# Fitting a minibinder to an acidic face of a DMP19 family protein

The site on this DMP19 family protein from Crocinitomicaceae mixes acidic side chains, neutral amides, aromatic rings and a glycine-rich stretch of exposed backbone. A binder has to cover the nonpolar patches while replacing the hydrogen bonds that the polar groups would otherwise make with water.

Target sequence: MKQHLTNLTADNKDNIYGQIMDELWDKCNDGFALQELNEFEKPLIISQIIEDSINGGGINTYFFNNADKYTTAGLDAFQKLGMTEVYEIFKQAVDAFPAAEIPQDLEACRQIMESLPEENPADETWTTLTDAFYNLDPNYFMDKKLEYMLKHVDSH

Starting binder, 89 residues: MKRLIRYKAKNNILLLKKIYKGGSEEDEKSYEELKDILEKVEEALDKDKEKYKELAIELANFASKIKKPKLEWAIEFLVDVLIEDIENS

A model of the two together, with the target as the first chain:
Amino acid sequence: MKQHLTNLTADNKDNIYGQIMDELWDKCNDGFALQELNEFEKPLIISQIIEDSINGGGINTYFFNNADKYTTAGLDAFQKLGMTEVYEIFKQAVDAFPAAEIPQDLEACRQIMESLPEENPADETWTTLTDAFYNLDPNYFMDKKLEYMLKHVDSH
Amino acid sequence: MKRLIRYKAKNNILLLKKIYKGGSEEDEKSYEELKDILEKVEEALDKDKEKYKELAIELANFASKIKKPKLEWAIEFLVDVLIEDIENS
């Protein structure tokens, strides 16, 4: 990580970011071994897991596949990364979940979601918030993560 | 998985509408063409799966003409979702 950041310029930031993230993905076995990441590194991957899920099918898909696992950790990650706009979108999405608490079991989460009509207020809210998420600057996530990394590499 | 496929289709249509926003006047005309195709897809979702193959061909033809690799890739993803929905009906 630090070695890559010493070469960072405006012209190479996509490549430097990609190299760092590829190394983190390798370190955590493509997400199957998140415990291999330290507390500085975890937010970088947890936020990417959520971003990838939303890009693949919206906030709706995130909850259908991941509500039990990354929701609390994701809010913490977005806050640590200084992603205020994404934190507010995701917090509203979490608050719209159609139960008092999000179960710690994926099948329980899916049963709650599937018990509702296919057109329901939670899915409509999640689609609206997905629209807001897709309106973010294309470089939002990369720029916020690089800023976070630079801040922490100097502190160590 | 029927609900998950529906989430993917609806939200990928939303994403495609945003990716192609803006640019030159020529891009605006191409955007309106894509928007019209996507509206047909939205109207067919869960109502008329027999149209999915025809719409997938329309999407693929548009993608081949536009010569924008990121847009072409995103359109091909939607085509795959429509085909998956046919196979799981």

The structures here are predicted, and every verdict on binding comes from evaluating their interfaces, with nothing measured. Each mutant changes the binder and is compared with the incumbent, the best design so far.

## 1. Position 14

What follows from changing leucine 14 to isoleucine?

Prediction: The calculation rates the two about equally, and the incumbent stays. Leu14, in the binder's first helix, lies against the target's Thr130, Asp131 and Tyr134. Isoleucine loses Thr130 but keeps the others, which suggests some latitude in nonpolar shape here.

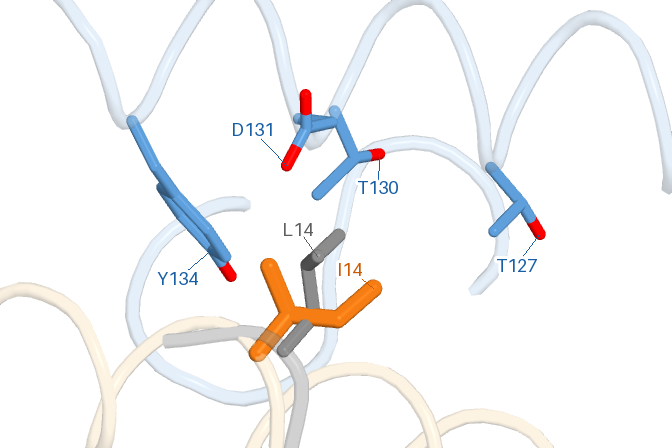
Leucine 14 to isoleucine near the target's Thr130, Asp131 and Tyr134, with the old side chain gray, the new one orange and target residues blue. The close-ups each come from a single predicted structure, whose polar contacts are dashed; the description keeps to bonds found in a majority of the models.

## 2. Position 4

How does the binder fare with leucine 4 to glutamate?

Prediction: This mutant is favored by the calculation and becomes the incumbent. Near the start of the first helix, Leu4 rests on the target's Thr61 and Phe64. Glutamate gives up Thr61, stays against Phe64 and hydrogen-bonds to Asn65. That new polar partner may account for the gain.

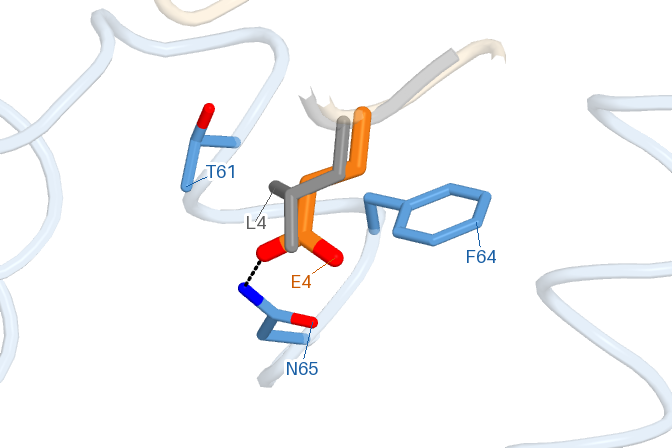
Leucine 4 to glutamate beside the target's Thr61, Phe64 and Asn65.

## 3. Position 3

What is the effect of arginine 3 to glutamine?

Prediction: The mutant is far less likely to bind, by the model, which cannot place it reliably. Arg3 forms a salt bridge with the target's Asp123, hydrogen-bonds to the backbone of Met113 and Leu116, and lies against Phe64 and Glu114. Shorter and uncharged, glutamine probably cannot sustain that network.

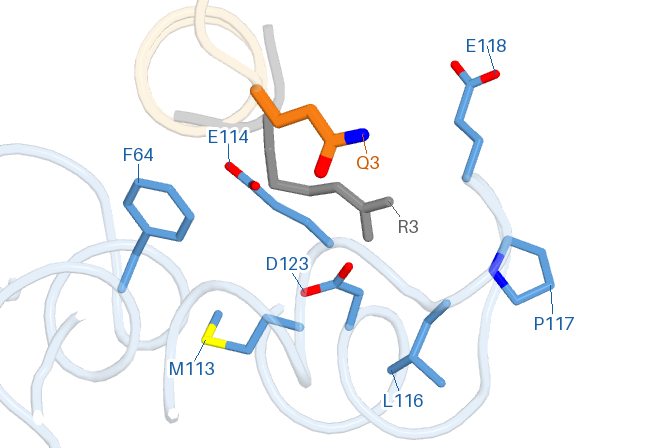
Arginine 3 to glutamine, overlaid on the incumbent's pose near the target's Met113, Leu116 and Asp123.

## 4. Position 11

What happens with asparagine 11 to aspartate?

Prediction: The calculation strongly disfavors it and finds no dependable arrangement. Midway along the first helix, Asn11 fits against the target's Gly57 and Gly58, hydrogen-bonding to the Gly57 backbone and to Asn60. Aspartate has a similar shape but lacks the amide's hydrogen-bond donor, and may leave a charge poorly satisfied against the loop.

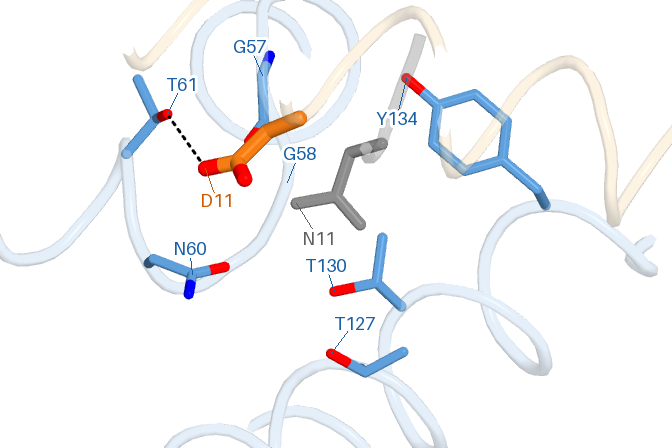
Asparagine 11 to aspartate beside the target's Gly57, Gly58 and Asn60.

## 5. Positions 4, 18 and 46

How do glutamate 4 to tryptophan, lysine 18 to tyrosine and aspartate 46 to histidine work together?

Prediction: By the model, this mutant is less likely to bind. Trp4 covers the target's Thr61 and Phe64 but loses the Asn65 hydrogen bond. Tyr18 lies along Tyr134 and Asn135, while the salt bridge to Asp131 becomes a hydrogen bond. His46, in a binder loop, removes a negative charge near the target's Glu118. Lost polar contacts may outweigh the added packing, though no change is tested alone.

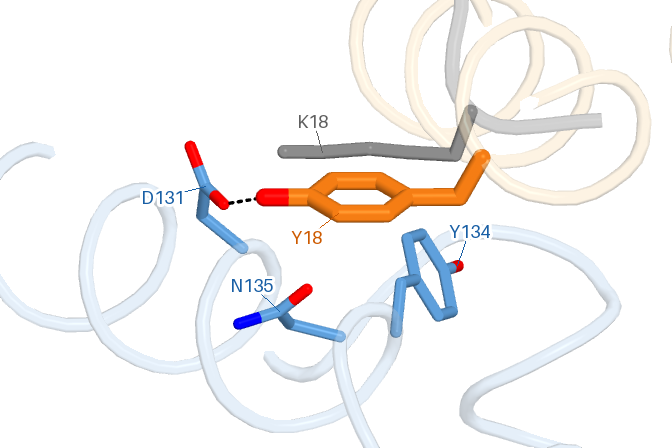
Lysine 18 to tyrosine beside the target's Asp131, Tyr134 and Asn135.

## 6. Positions 3, 15 and 18

What comes of arginine 3 to glutamine, leucine 15 to tyrosine and lysine 18 to glutamate?

Prediction: The combination is heavily disfavored by the calculation, with no trustworthy complex. Gln3 alone already has that effect. The other changes cannot be judged separately, though Tyr15 replaces a leucine resting on the target's Tyr134, and Glu18 would face Asp131 with a like charge.

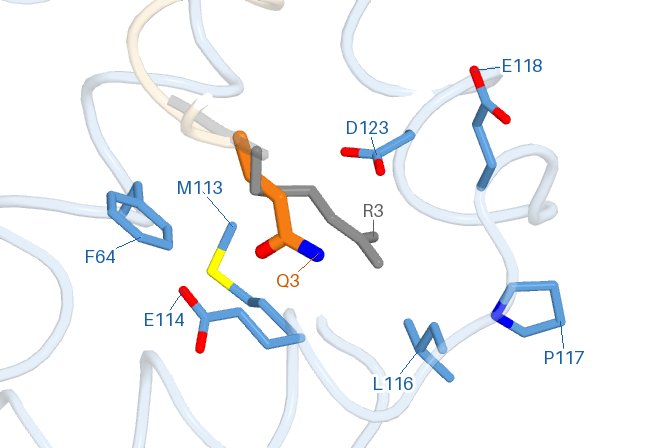
Arginine 3 to glutamine, superimposed on the incumbent's pose near the target's Glu114, Glu118 and Asp123.

## 7. Positions 4, 7 and 14

Where do glutamate 4 to tyrosine, tyrosine 7 to aspartate and leucine 14 to isoleucine lead?

Prediction: Binding becomes much less likely, by the model, and the placement is uncertain. Tyr7 sits against the target's Asn60, Phe64 and Met113 and hydrogen-bonds to Asp123. Aspartate removes that ring while the neighboring Glu4 is also replaced. Ile14 is tolerated alone, but the loss cannot be assigned to any one change.

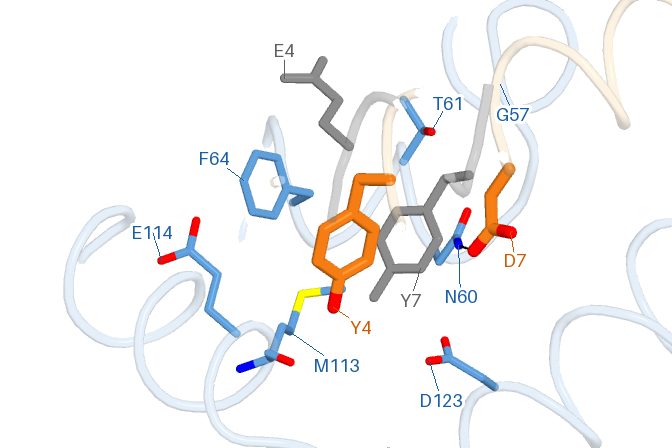
Tyrosine 7 to aspartate and glutamate 4 to tyrosine near the target's Asn60, Phe64 and Asp123.

## 8. Positions 3, 6 and 46

What results from arginine 3 to valine, arginine 6 to glutamine and aspartate 46 to glutamate?

Prediction: The calculation sharply disfavors this mutant and settles on no clear pose. Valine cannot replace Arg3's salt bridge to the target's Asp123, Gln6 removes a positive charge beside Glu118, and position 46 stays negative. Losing positive charge opposite this acidic region is a plausible cause.

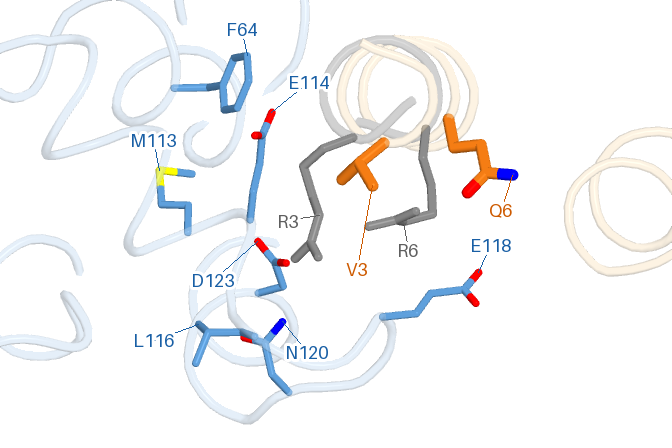
Arginine 3 to valine and arginine 6 to glutamine, overlaid on the incumbent's pose near the target's Glu118 and Asp123.

## 9. Positions 6, 14 and 77

How does the model treat arginine 6 to lysine, leucine 14 to glutamate and phenylalanine 77 to methionine?

Prediction: It finds the mutant far less likely to bind and cannot position it with confidence. Glu14 would put an acid beside the target's Asp131 in place of nonpolar packing. Lys6 alters the side chain touching Glu118, and Met77, in the fourth helix, replaces a ring that only grazes Gly56. Their separate effects are unresolved.

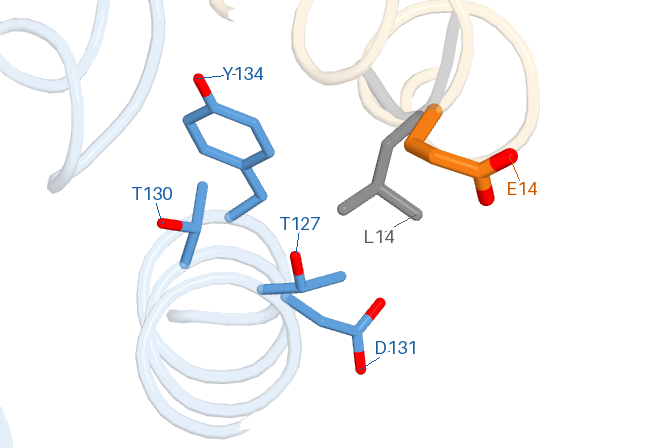
Leucine 14 to glutamate beside the target's Thr130, Asp131 and Tyr134.

## 10. Positions 4, 7 and 18

What follows from glutamate 4 to leucine, tyrosine 7 to aspartate and lysine 18 to histidine?

Prediction: The calculation favors this mutant, and all three changes enter the incumbent. Leu4 contacts the target's Phe64 and Glu114, giving up Asn65. His18 trades the Asp131 salt bridge for a hydrogen bond and lies against Tyr134 and Asn135. Asp7 loses the ring's packing and sits near the like-charged Asp123, so the contacts do not readily explain the gain. Aspartate here evidently cannot, by itself, explain mutant 7.

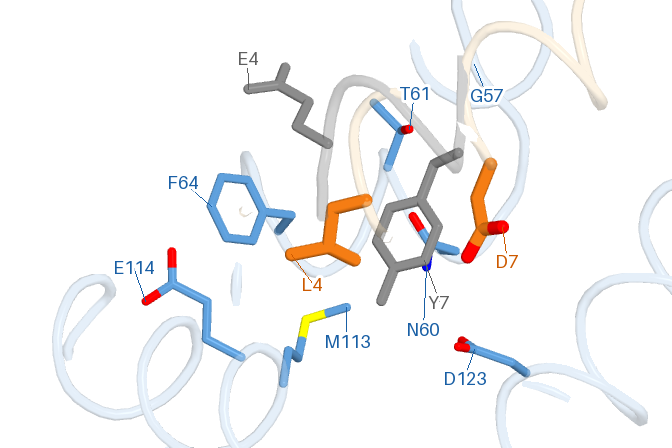
Tyrosine 7 to aspartate and glutamate 4 to leucine near the target's Phe64, Glu114 and Asp123.

## 11. Position 6

What does arginine 6 to lysine do alone?

Prediction: It is strongly disfavored by the calculation, leaving no reliable complex. Arg6 forms a salt bridge with the target's Glu118. Lysine keeps the charge, so arginine's longer reach or broader hydrogen-bonding group may matter in this particular incumbent.

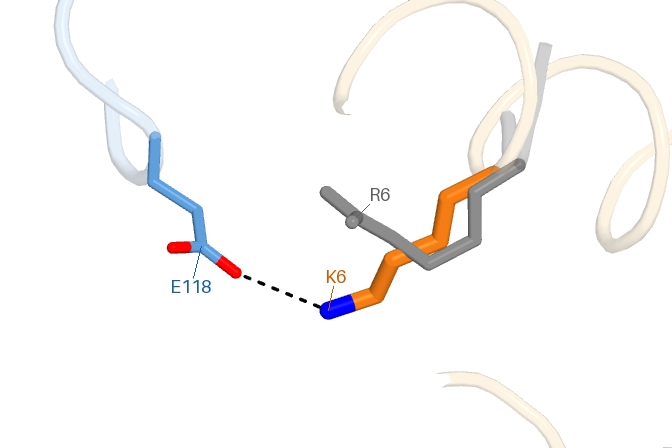
Arginine 6 to lysine beside the target's Glu118.

## 12. Positions 4, 6 and 14

How do leucine 4 to tyrosine, arginine 6 to lysine and leucine 14 to isoleucine fare together?

Prediction: The mutant is much less likely to bind, by the model, and its pose is unresolved. Lys6 alone does the same to this incumbent. Little can therefore be learned about Tyr4 near the target's Phe64, or Ile14 near Tyr134.

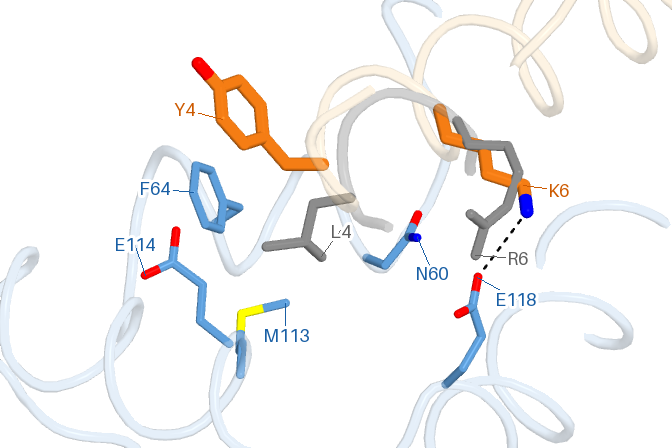
Leucine 4 to tyrosine and arginine 6 to lysine near the target's Phe64, Glu114 and Glu118.

## 13. Positions 8, 15 and 77

What is the effect of lysine 8 to glutamate, leucine 15 to tryptophan and phenylalanine 77 to methionine?

Prediction: This set is disfavored by the calculation. Trp15 keeps leucine's contacts with the target's Asn55 and Tyr134 and adds a hydrogen bond to Asn55. Glu8 settles against Thr61, while Met77 has less contact with Gly56. Extra negative charge or looser packing may offset the new bond.

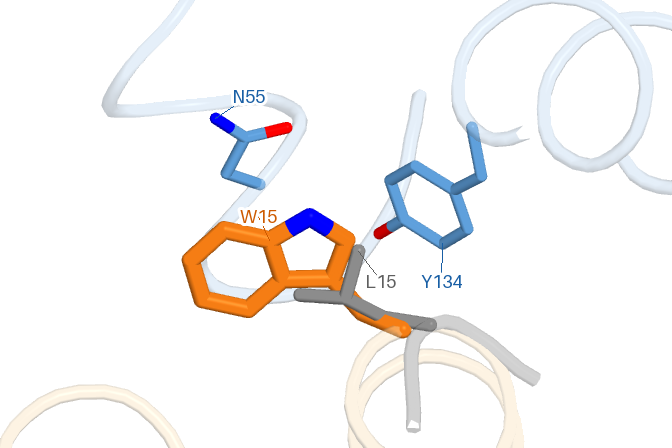
Leucine 15 to tryptophan beside the target's Asn55 and Tyr134.

## 14. Position 28

What happens with glutamate 28 to glutamine?

Prediction: The model finds this mutant more likely to bind, making it the incumbent. Position 28, in the second helix, has no lasting target contact before or after, so contacts offer no explanation. Reduced negative charge near an acidic target is one possibility.

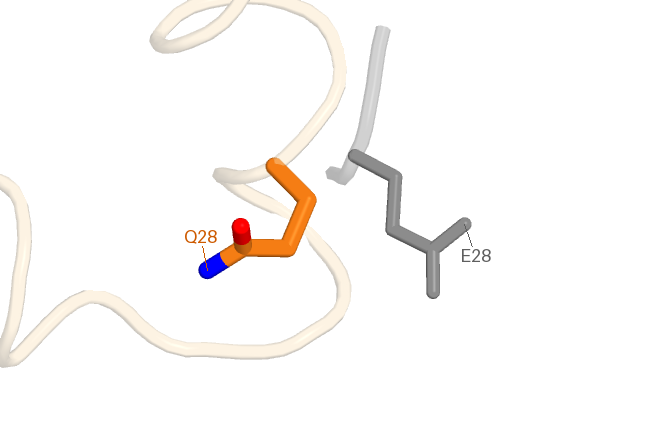
Glutamate 28 to glutamine, with no target residue close enough to draw.

## 15. Positions 3, 73 and 77

What comes of arginine 3 to glycine, tryptophan 73 to histidine and phenylalanine 77 to alanine?

Prediction: The calculation weighs heavily against them and yields no convincing complex. Glycine removes the side chain that pairs with the target's Asp123, as other poorly rated replacements at position 3 do. Smaller residues at 73 and 77 may also reduce the fourth helix's coverage of the target's Asn55 and Gly56.

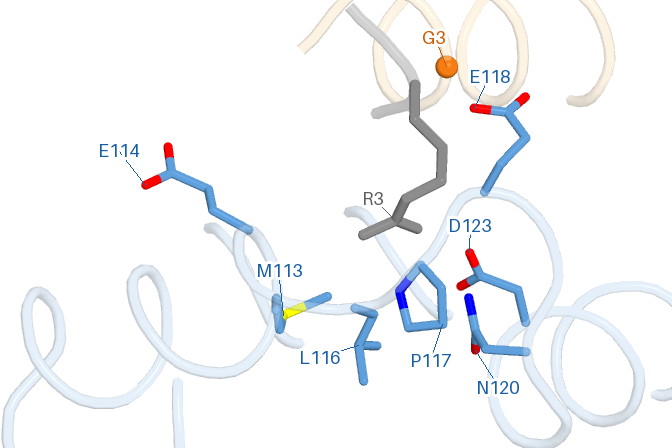
Arginine 3 to glycine, overlaid on the incumbent's pose near the target's Met113, Glu118 and Asp123.

## 16. Positions 1, 6 and 15

Where do methionine 1 to phenylalanine, arginine 6 to methionine and leucine 15 to methionine lead?

Prediction: By the model, binding is far less likely, with no secure placement. Met6 cannot form the salt bridge to the target's Glu118, a plausible cause. The other changes affect residues resting on the target, Met1 on Phe64 and Leu15 on Asn55 and Tyr134, and may contribute.

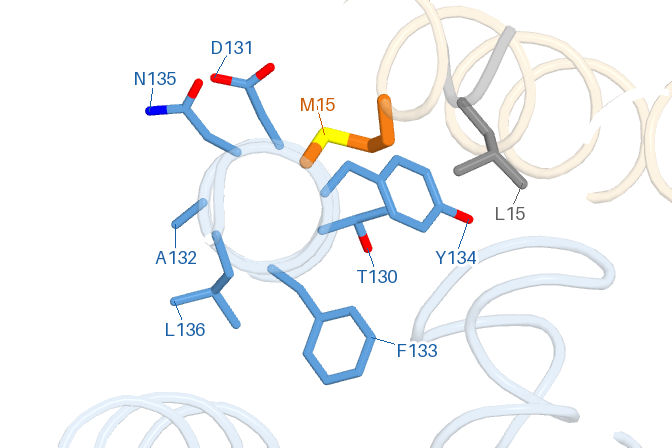
Leucine 15 to methionine, superimposed on the incumbent's pose near the target's Asp131, Tyr134 and Asn135.

## 17. Positions 3, 4 and 16

How does the binder fare with arginine 3 to lysine, leucine 4 to tyrosine and leucine 16 to alanine?

Prediction: This mutant is strongly favored by the calculation and becomes the incumbent. Lys3 keeps the salt bridge to the target's Asp123. Tyr4 lies against Thr61 and Phe64 and hydrogen-bonds to Asn65, combining contacts seen with leucine and glutamate. The binder's backbone at positions 1, 3 and 4 now hydrogen-bonds to the target's Glu114, while position 16 still has no steady contact. A better-seated helix tip may explain the gain, but the changes share the credit.

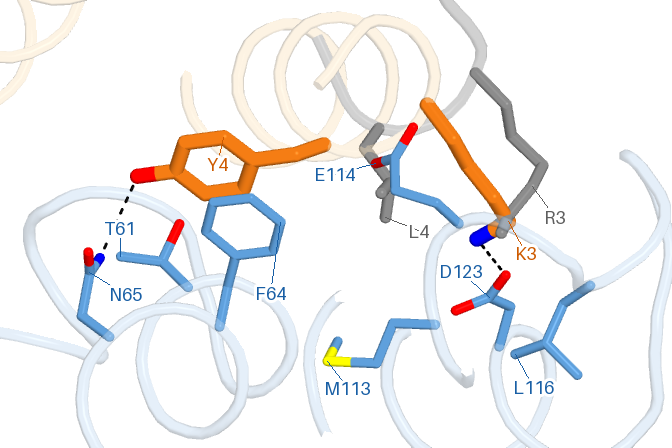
Arginine 3 to lysine and leucine 4 to tyrosine near the target's Phe64, Asn65, Glu114 and Asp123.

## 18. Positions 6, 8 and 73

What results from arginine 6 to lysine, lysine 8 to methionine and tryptophan 73 to phenylalanine?

Prediction: The calculation sees little difference, so the incumbent stays. Lys6 now keeps the salt bridge to the target's Glu118, suggesting that its effect depends on the surrounding residues. Met8 exchanges a hydrogen bond to the Gly56 backbone for packing against Gly57. Phe73 keeps Gly56 but loses Asp52.

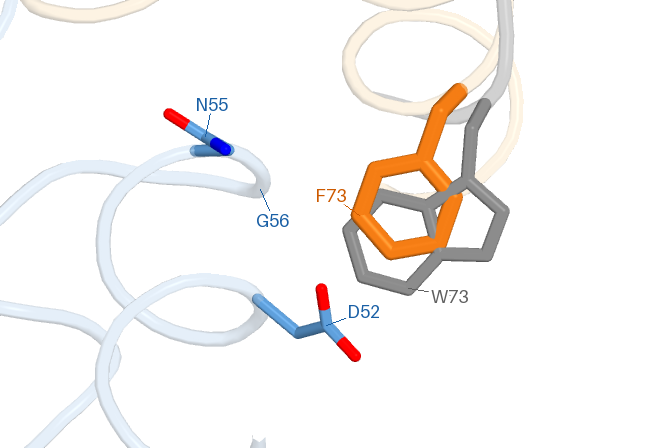
Tryptophan 73 to phenylalanine beside the target's Asp52, Asn55 and Gly56.

## The resulting design

Mutant 17 is the best overall, with a confidently predicted interface, and is far more likely to bind than the start, by the model. It differs from the start at Lys3, Tyr4, Asp7, Ala16, His18 and Gln28.

Final binder: MKKYIRDKAKNNILLAKHIYKGGSEEDQKSYEELKDILEKVEEALDKDKEKYKELAIELANFASKIKKPKLEWAIEFLVDVLIEDIENS

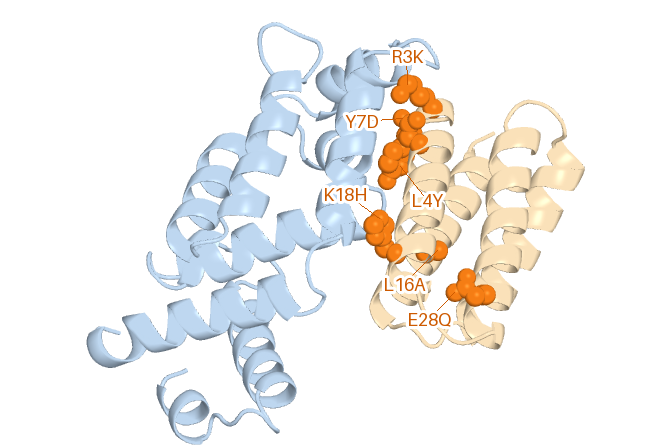
The final complex, with the target pale blue, the binder pale orange and side chains that differ from the start as orange spheres.

## What this target wants

The predictions favor an interface carried by the binder's first helix. Position 3 suits a long, positive side chain reaching the target's Asp123, and position 6 another facing Glu118, with arginine the safer choice there. Tyrosine at 4 can both cover Phe64 and hydrogen-bond to Asn65, while the nearby binder backbone engages Glu114.

Further along, the favored design has a neutral amide at 11 against the target's glycine loop, nonpolar side chains at 14 and 15 against Tyr134, and histidine at 18 hydrogen-bonding to Asp131. Aromatic residues at 73 and 77 add coverage around the target's Gly56.

The predictions argue against uncharged residues at 3 and aspartate at 11. Evidence against uncharged residues at 6, or acids at 14 and 18, comes only from combined changes. Asp7 survives beside the target's Asp123, so charge alone does not settle the model's preference.